# Shaping a nanobody against a pyrin domain-containing protein

The target, from a pyrin domain-containing protein of Notothenioidei: MDKRKAVKRMLSNLTMPNFANFCDELVHRKKEPRVARNRVEGKSFLEITEVLISTYNETGAVEVAAEVLNEIECNKEAAQLCKTSGAVGCGIHS

The binder, a starting nanobody: QVQLQESGGGLVQPGGSLRLSCAASGSISSDATAGWYRQTPGNQRELVATIDSGGSTKYADSLKGRFTISRENAENTVYLQMNSLKPEDTAIYYCKYAQADPGYRYFSYWGQGTQVTVSS

Modelled complex:
Amino acid sequence: MDKRKAVKRMLSNLTMPNFANFCDELVHRKKEPRVARNRVEGKSFLEITEVLISTYNETGAVEVAAEVLNEIECNKEAAQLCKTSGAVGCGIHS
Amino acid sequence: QVQLQESGGGLVQPGGSLRLSCAASGSISSDATAGWYRQTPGNQRELVATIDSGGSTKYADSLKGRFTISRENAENTVYLQMNSLKPEDTAIYYCKYAQADPGYRYFSYWGQGTQVTVSS
Repeated sequence: MDKRKAVKRMLSNLTMPNFANFCDELVHRKKEPRVARNRVEGKSFLEITEVLISTYNETGAVEVAAEVLNEIECNKEAAQLCKTSGAVGCGIHS
Repeated sequence: QVQLQESGGGLVQPGGSLRLSCAASGSISSDATAGWYRQTPGNQRELVATIDSGGSTKYADSLKGRFTISRENAENTVYLQMNSLKPEDTAIYYCKYAQADPGYRYFSYWGQGTQVTVSS
């Protein structure tokens, strides 16, 4: 599956609380490049997908999304994202 | 509309304790994640602690064991118990709530901040 579509599908399939936790964790990452709060505030899962892609490129977006999912204890969702995106090494040691 | 009311800040001696509280009103979902952040002049706000709707907590590594976050769902109130306070804990402490609406849009809400001063 196309990496953009895989990230978008993953976000739309989260529960509402997990989606909020995902966004919150994303803006609190210390690793550069960081996502500023104003890029996620008021944004839908469609726009958050584009924020991830524009910040990290397609491959990086999948890797960062998987890291965030594991940080918020959505480990099954991280594994599924890696599987559907075809990313090698995605989700290893999260 | 969401409004956050913080309280409990003040001046305390090193080794002392304070309990911060933050009451949320308005359209805060019981599914919202609450947290405390702190900021010193010239620096970015840093995470102190978060607590999600299921009660799962996270703490900044340097604060483990000294601070405890808790929440009372019936009042939409979050607490930060701060023990063994040190001068380096002096900062403005902000509460925050984060949630999604049914359209899967992310929103965050911040309090006005409460000053904590730890002075020898």

Residues are numbered sequentially along each chain, not by an antibody scheme. All structures and binding effects here are computed, and only experiments could confirm them.

The target site offers nonpolar surface at Met16, Phe19, Ala20, Cys23 and Val40, acidic side chains at Asp24, Glu25 and Glu71, and a loop from Glu41 to Ser44. The nanobody meets it mainly through CDR3, its third binding loop, helped by CDR1, CDR2 and the framework.

## The CDR3 core and the acidic patch

The first step, Y106H, is predicted to be very damaging. Binder Tyr106 rests against target Ala20, Cys23, Asp24 and Val40, hydrogen-bonds to Asp24, and pairs its backbone with Gly42 and Lys43. With histidine, no reliable binding arrangement emerges, perhaps because a smaller, more polar ring suits this largely nonpolar surface poorly.

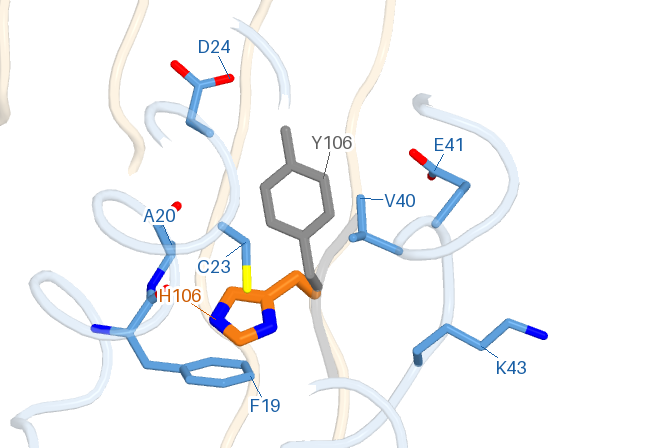
Y106H overlaid on the earlier pose, with the old side chain gray, the new one orange, and target residues including Ala20, Asp24 and Val40 blue. Only one of the repeated predictions is pictured each time, with dashes for its possible hydrogen bonds; the text follows the consensus of the predictions, so the two can differ.

With K58Y, computed binding goes down sharply. Lys58 in CDR2 forms salt bridges with target Glu25 and Glu71, which a neutral tyrosine cannot do. The variant cannot be placed with confidence, suggesting that the positive charge matters.

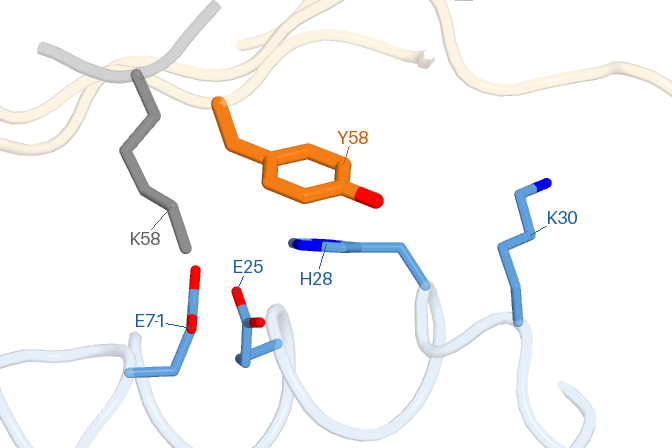
K58Y with target Glu25, His28 and Glu71.

## CDR1 and the middle of CDR3

T33G scores above the starting design and becomes the running best. Thr33 in CDR1 hydrogen-bonds to target Asn21, which glycine only grazes. In the framework, Leu47 gains contact with target His28, while Gln44 loses its hydrogen bond to target Arg34. These changes do not clearly explain the gain.

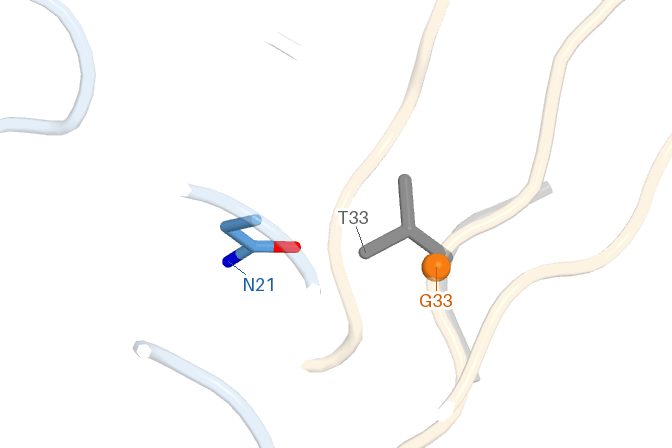
T33G beside target Asn21.

Together, D31S, G33A, R105H and Y106R are predicted to be very harmful. Beforehand, binder Asp31 touches target Pro17, and binder Arg105 lies along target Lys43 and Ser44; afterwards, the pose is uncertain. Replacing the ring at 106 with a charged chain is a plausible cause, but no swap is isolated.

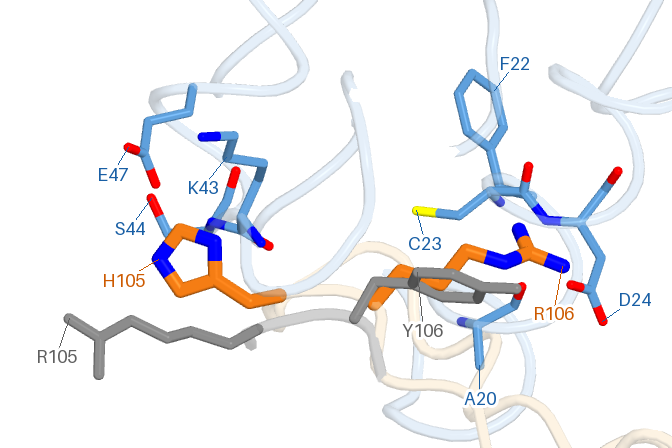
Y106R and R105H overlaid on the earlier pose, with target Asp24, Lys43 and Ser44.

D101L scores far below the running best. Asp101 in CDR3 makes only marginal contact with target Met16, yet leucine leaves no dependable model of the complex. The contacts do not explain this; the aspartate may support the loop's shape.

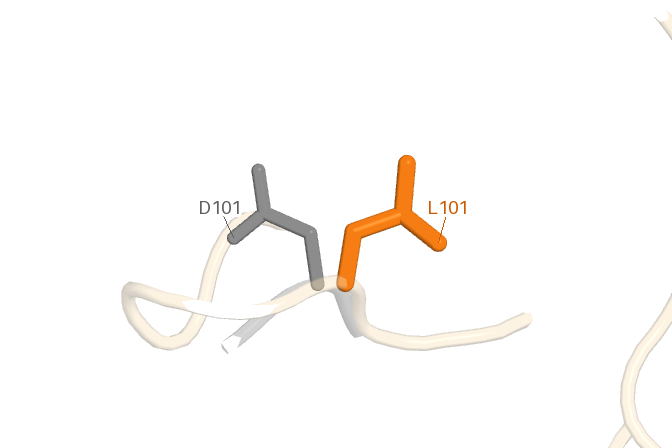
D101L, with no target residue close enough to be drawn.

After R105K, computed binding goes down steeply. Lysine keeps the positive charge and, like arginine, lies against target Lys43 and Ser44. No lost contact accounts for the drop, though arginine's broad, flat guanidinium group may offer something that lysine's amine cannot.

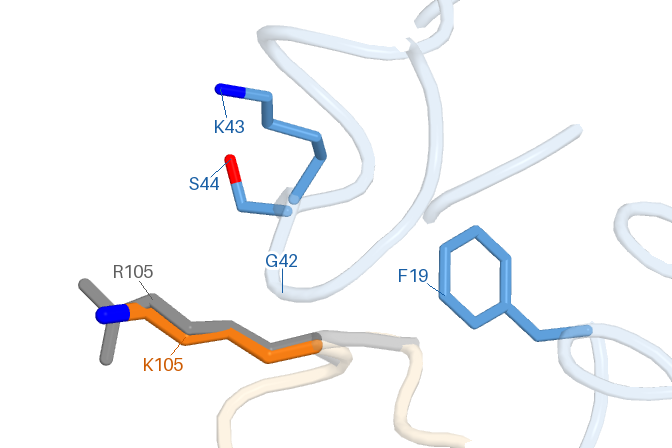
R105K with target Gly42, Lys43 and Ser44.

## CDR3 against the target's helix and loop

A98W is predicted to be advantageous and joins T33G in the running best. Binder Ala98 scarcely reaches target Ala20 and Asp24, whereas tryptophan presses on both and hydrogen-bonds to Asn21, so the large ring probably fills unused space. Binder Lys96 also gains a hydrogen bond to target His28, although binder Leu47 leaves that residue and binder Lys58 loses a bond to the target's Glu71 backbone.

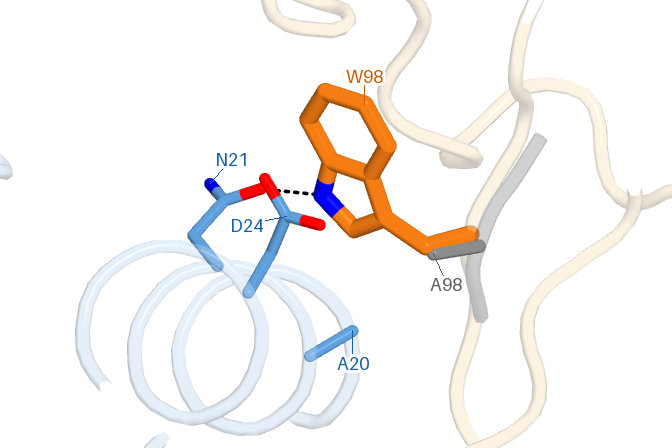
A98W with target Ala20, Asn21 and Asp24.

F107L scores below the running best. Binder Phe107 covers target Gly42, while leucine merely brushes Glu41 and Gly42. Glycine leaves the backbone exposed, and a flat ring probably lies on it better than a branched chain does.

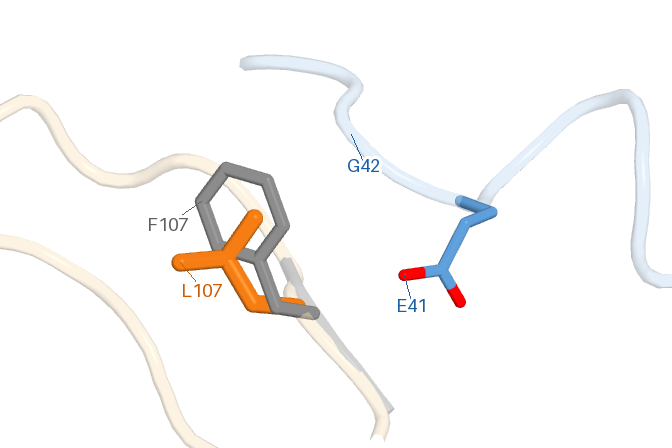
F107L beside target Glu41 and Gly42.

Y106F is predicted to be tolerated, with essentially no change, and is not carried forward. Phenylalanine gives up the hydrogen bond to target Asp24 but retains the packing and backbone pairing, and binder Lys58 regains its bond to the target's Glu71 backbone. The ring appears to matter more than its hydroxyl.

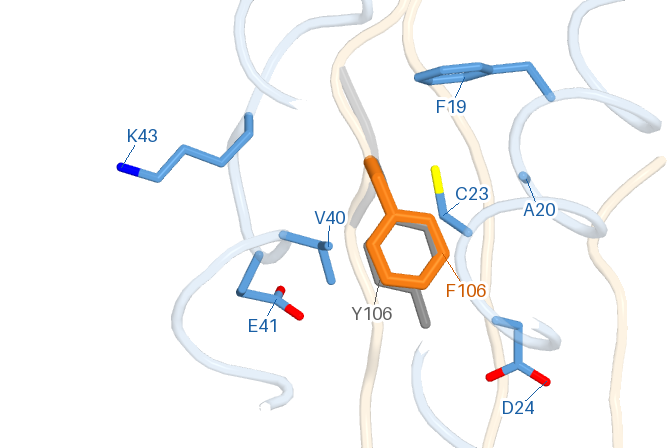
Y106F with target Ala20, Cys23, Asp24 and Val40.

Combining A100K, Y104N, Y106S and S108E sends computed binding far down. In the running best, Ala100 and Tyr104 both contact target Met16 and Phe19, and binder Ser108 hydrogen-bonds to target Arg37 and Glu41. The variant has no trustworthy pose. Losing aromatic rings, adding charge by a nonpolar patch and placing an acid near Glu41 could each contribute.

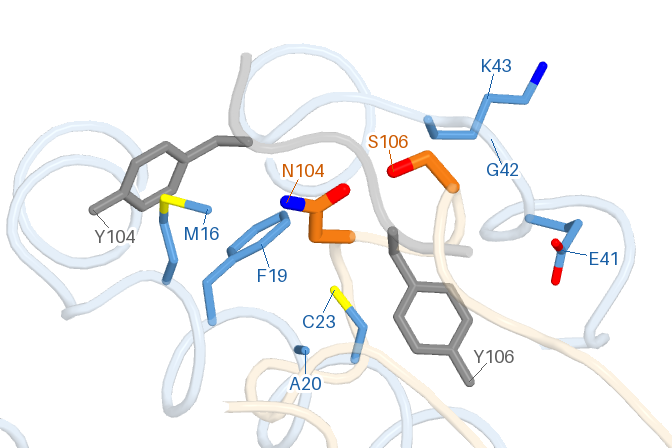
Y104N and Y106S overlaid on the earlier pose, with target Met16, Phe19, Ala20 and Cys23.

W98Y is predicted to be harmless but no improvement, so Trp98 stays. Tyrosine likewise covers target Ala20 and Asp24 and bonds to Asn21, suggesting that either aromatic with a polar group serves. Elsewhere, binder Tyr104 gains contact with target Phe45, while binder Lys58 and Lys96 lose their links to target Glu25 and His28, respectively.

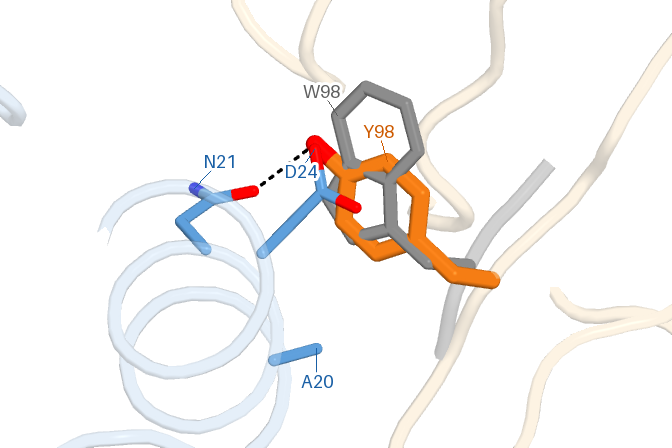
W98Y with target Ala20, Asn21 and Asp24.

The set D101I, Y104Q, R105Y and Y106H scores far below the running best. It rewrites the CDR3 stretch that reaches from target Met16 to Ser44, and its new contacts cannot be reliably modelled. Y106H was very damaging alone and may suffice, but the other swaps could add to the loss.

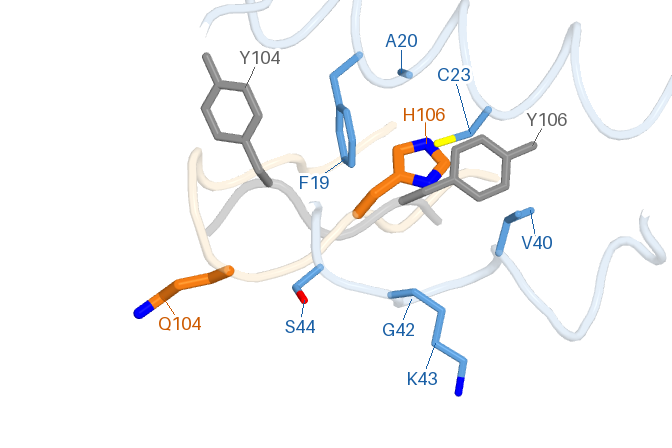
Y106H and Y104Q with target Phe19, Cys23, Val40 and Lys43.

With S108T, computed binding goes down. Threonine keeps serine's hydrogen bonds to target Glu41 and adds packing there, but loses the bond to Arg37. Binder Lys96 also loses its bond to target His28 and sits near the like-charged Arg37. The extra methyl group seems to upset this polar network.

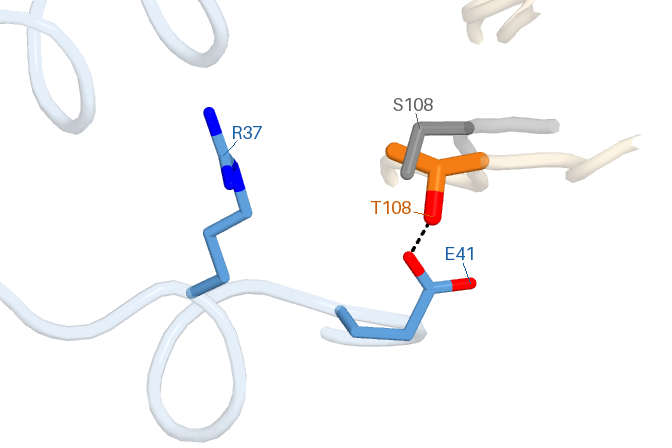
S108T with target Arg37 and Glu41.

G33T, Y106F, F107Y and S108R are jointly predicted to be severely damaging. No convincing pose remains. Since Y106F alone was tolerated, suspicion falls elsewhere: G33T undoes an earlier gain, and S108R replaces a hydrogen-bond partner of target Arg37 with a bulky residue of like charge. Their shares cannot be separated.

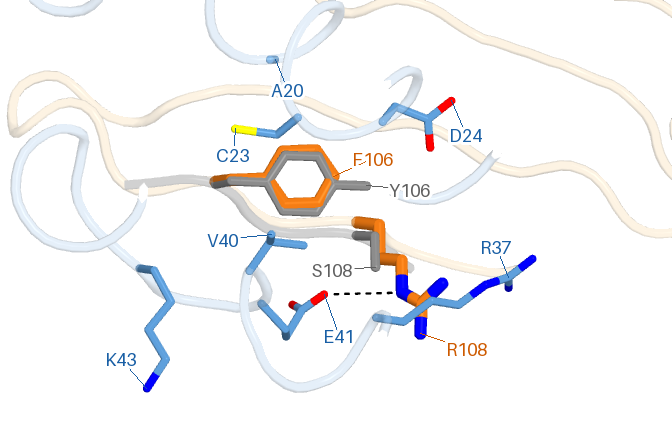
Y106F and S108R with target Asp24, Arg37, Val40 and Glu41.

Under G33E, Y104F, R105K and Y106Q, computed binding goes down a long way. The swaps put an acid near target Asn21, remove the hydroxyl of binder Tyr104, a residue that bonds to the target's Leu14 backbone, and take away the ring at binder position 106. The resulting complex is too uncertain to interpret, and R105K was already very harmful alone.

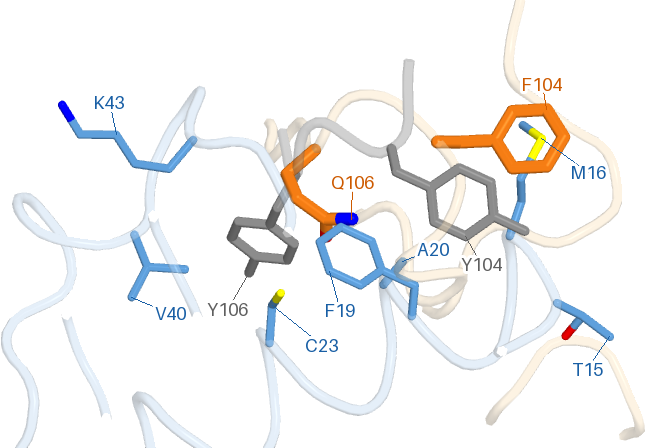
Y104F and Y106Q overlaid on the earlier pose, with target Met16, Phe19, Cys23 and Val40.

## CDR2 and the CDR3 rings

The combination D52T, S56F, Y106F and F107Y is predicted to be helpful and becomes the running best. In CDR2, Phe56 leans on target Glu73, which serine hardly reached, while position 52 still only skims target Asn21. Binder Phe106 keeps its packing without the bond to target Asp24, and binder Tyr107 covers target Gly42 as phenylalanine did.

Binder Tyr104 also gains contact with target Phe45, and binder Arg105 gains a hydrogen bond to the Gly42 backbone. The added packing may help, but no single swap can take the credit.

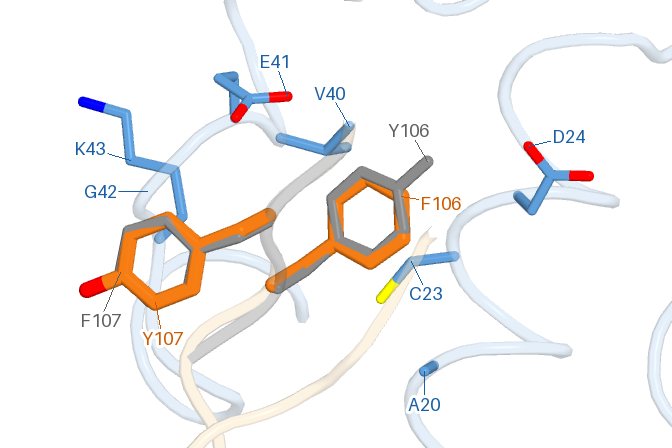
Y106F and F107Y with target Asp24, Val40, Glu41 and Gly42.

F106Y scores about level with the running best, so Phe106 stays. The hydrogen bond to target Asp24 returns with the same packing, while binder Tyr104 loses a bond to the target's Met16 backbone. Again, the hydroxyl looks optional.

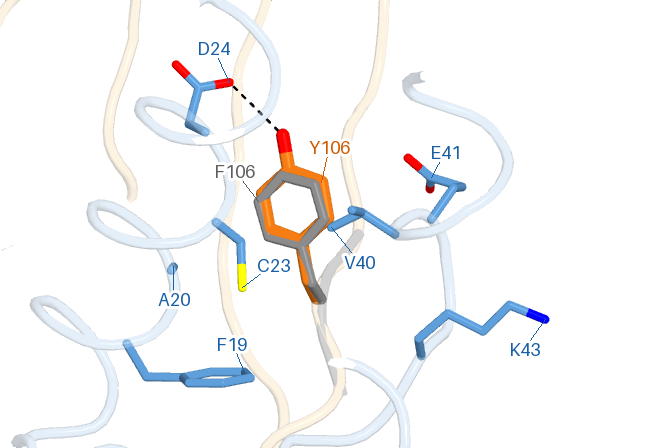
F106Y with target Ala20, Cys23, Asp24 and Val40.

## The whole interface

The overall best design carries T33G, D52T, S56F, A98W, Y106F and F107Y. Its computed binding is far above that of the start, and its interface is modelled with confidence.

Its sequence: QVQLQESGGGLVQPGGSLRLSCAASGSISSDAGAGWYRQTPGNQRELVATITSGGFTKYADSLKGRFTISRENAENTVYLQMNSLKPEDTAIYYCKYWQADPGYRFYSYWGQGTQVTVSS

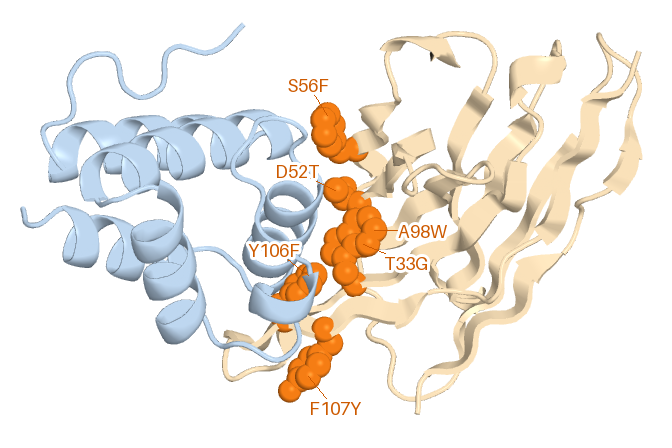
The final complex, with the target pale blue, the binder pale orange, and side chains that differ from the start as orange spheres.

Against this target, the predictions favor an aromatic-rich CDR3 that pairs its backbone with target Gly42, Lys43 and Phe45. They prefer phenylalanine or tyrosine at binder position 106, over the surface around target Cys23 and Val40. They also favor tryptophan or tyrosine at binder position 98, reaching target Asn21, and a flat ring at binder position 107, over target Gly42. Binder Tyr104 covers the target's Met16 and Phe19, though it is never changed alone.

Around this core, the predictions favor a binder with lysine at 58 facing the acidic patch, arginine at 105, a small serine at 108, aspartate at 101 and glycine at 33. Phenylalanine at 56 is supported only as part of a group. They argue against histidine at 106, losing the charge at 58, leucine at 101 or 107, and even the conservative-looking R105K and S108T.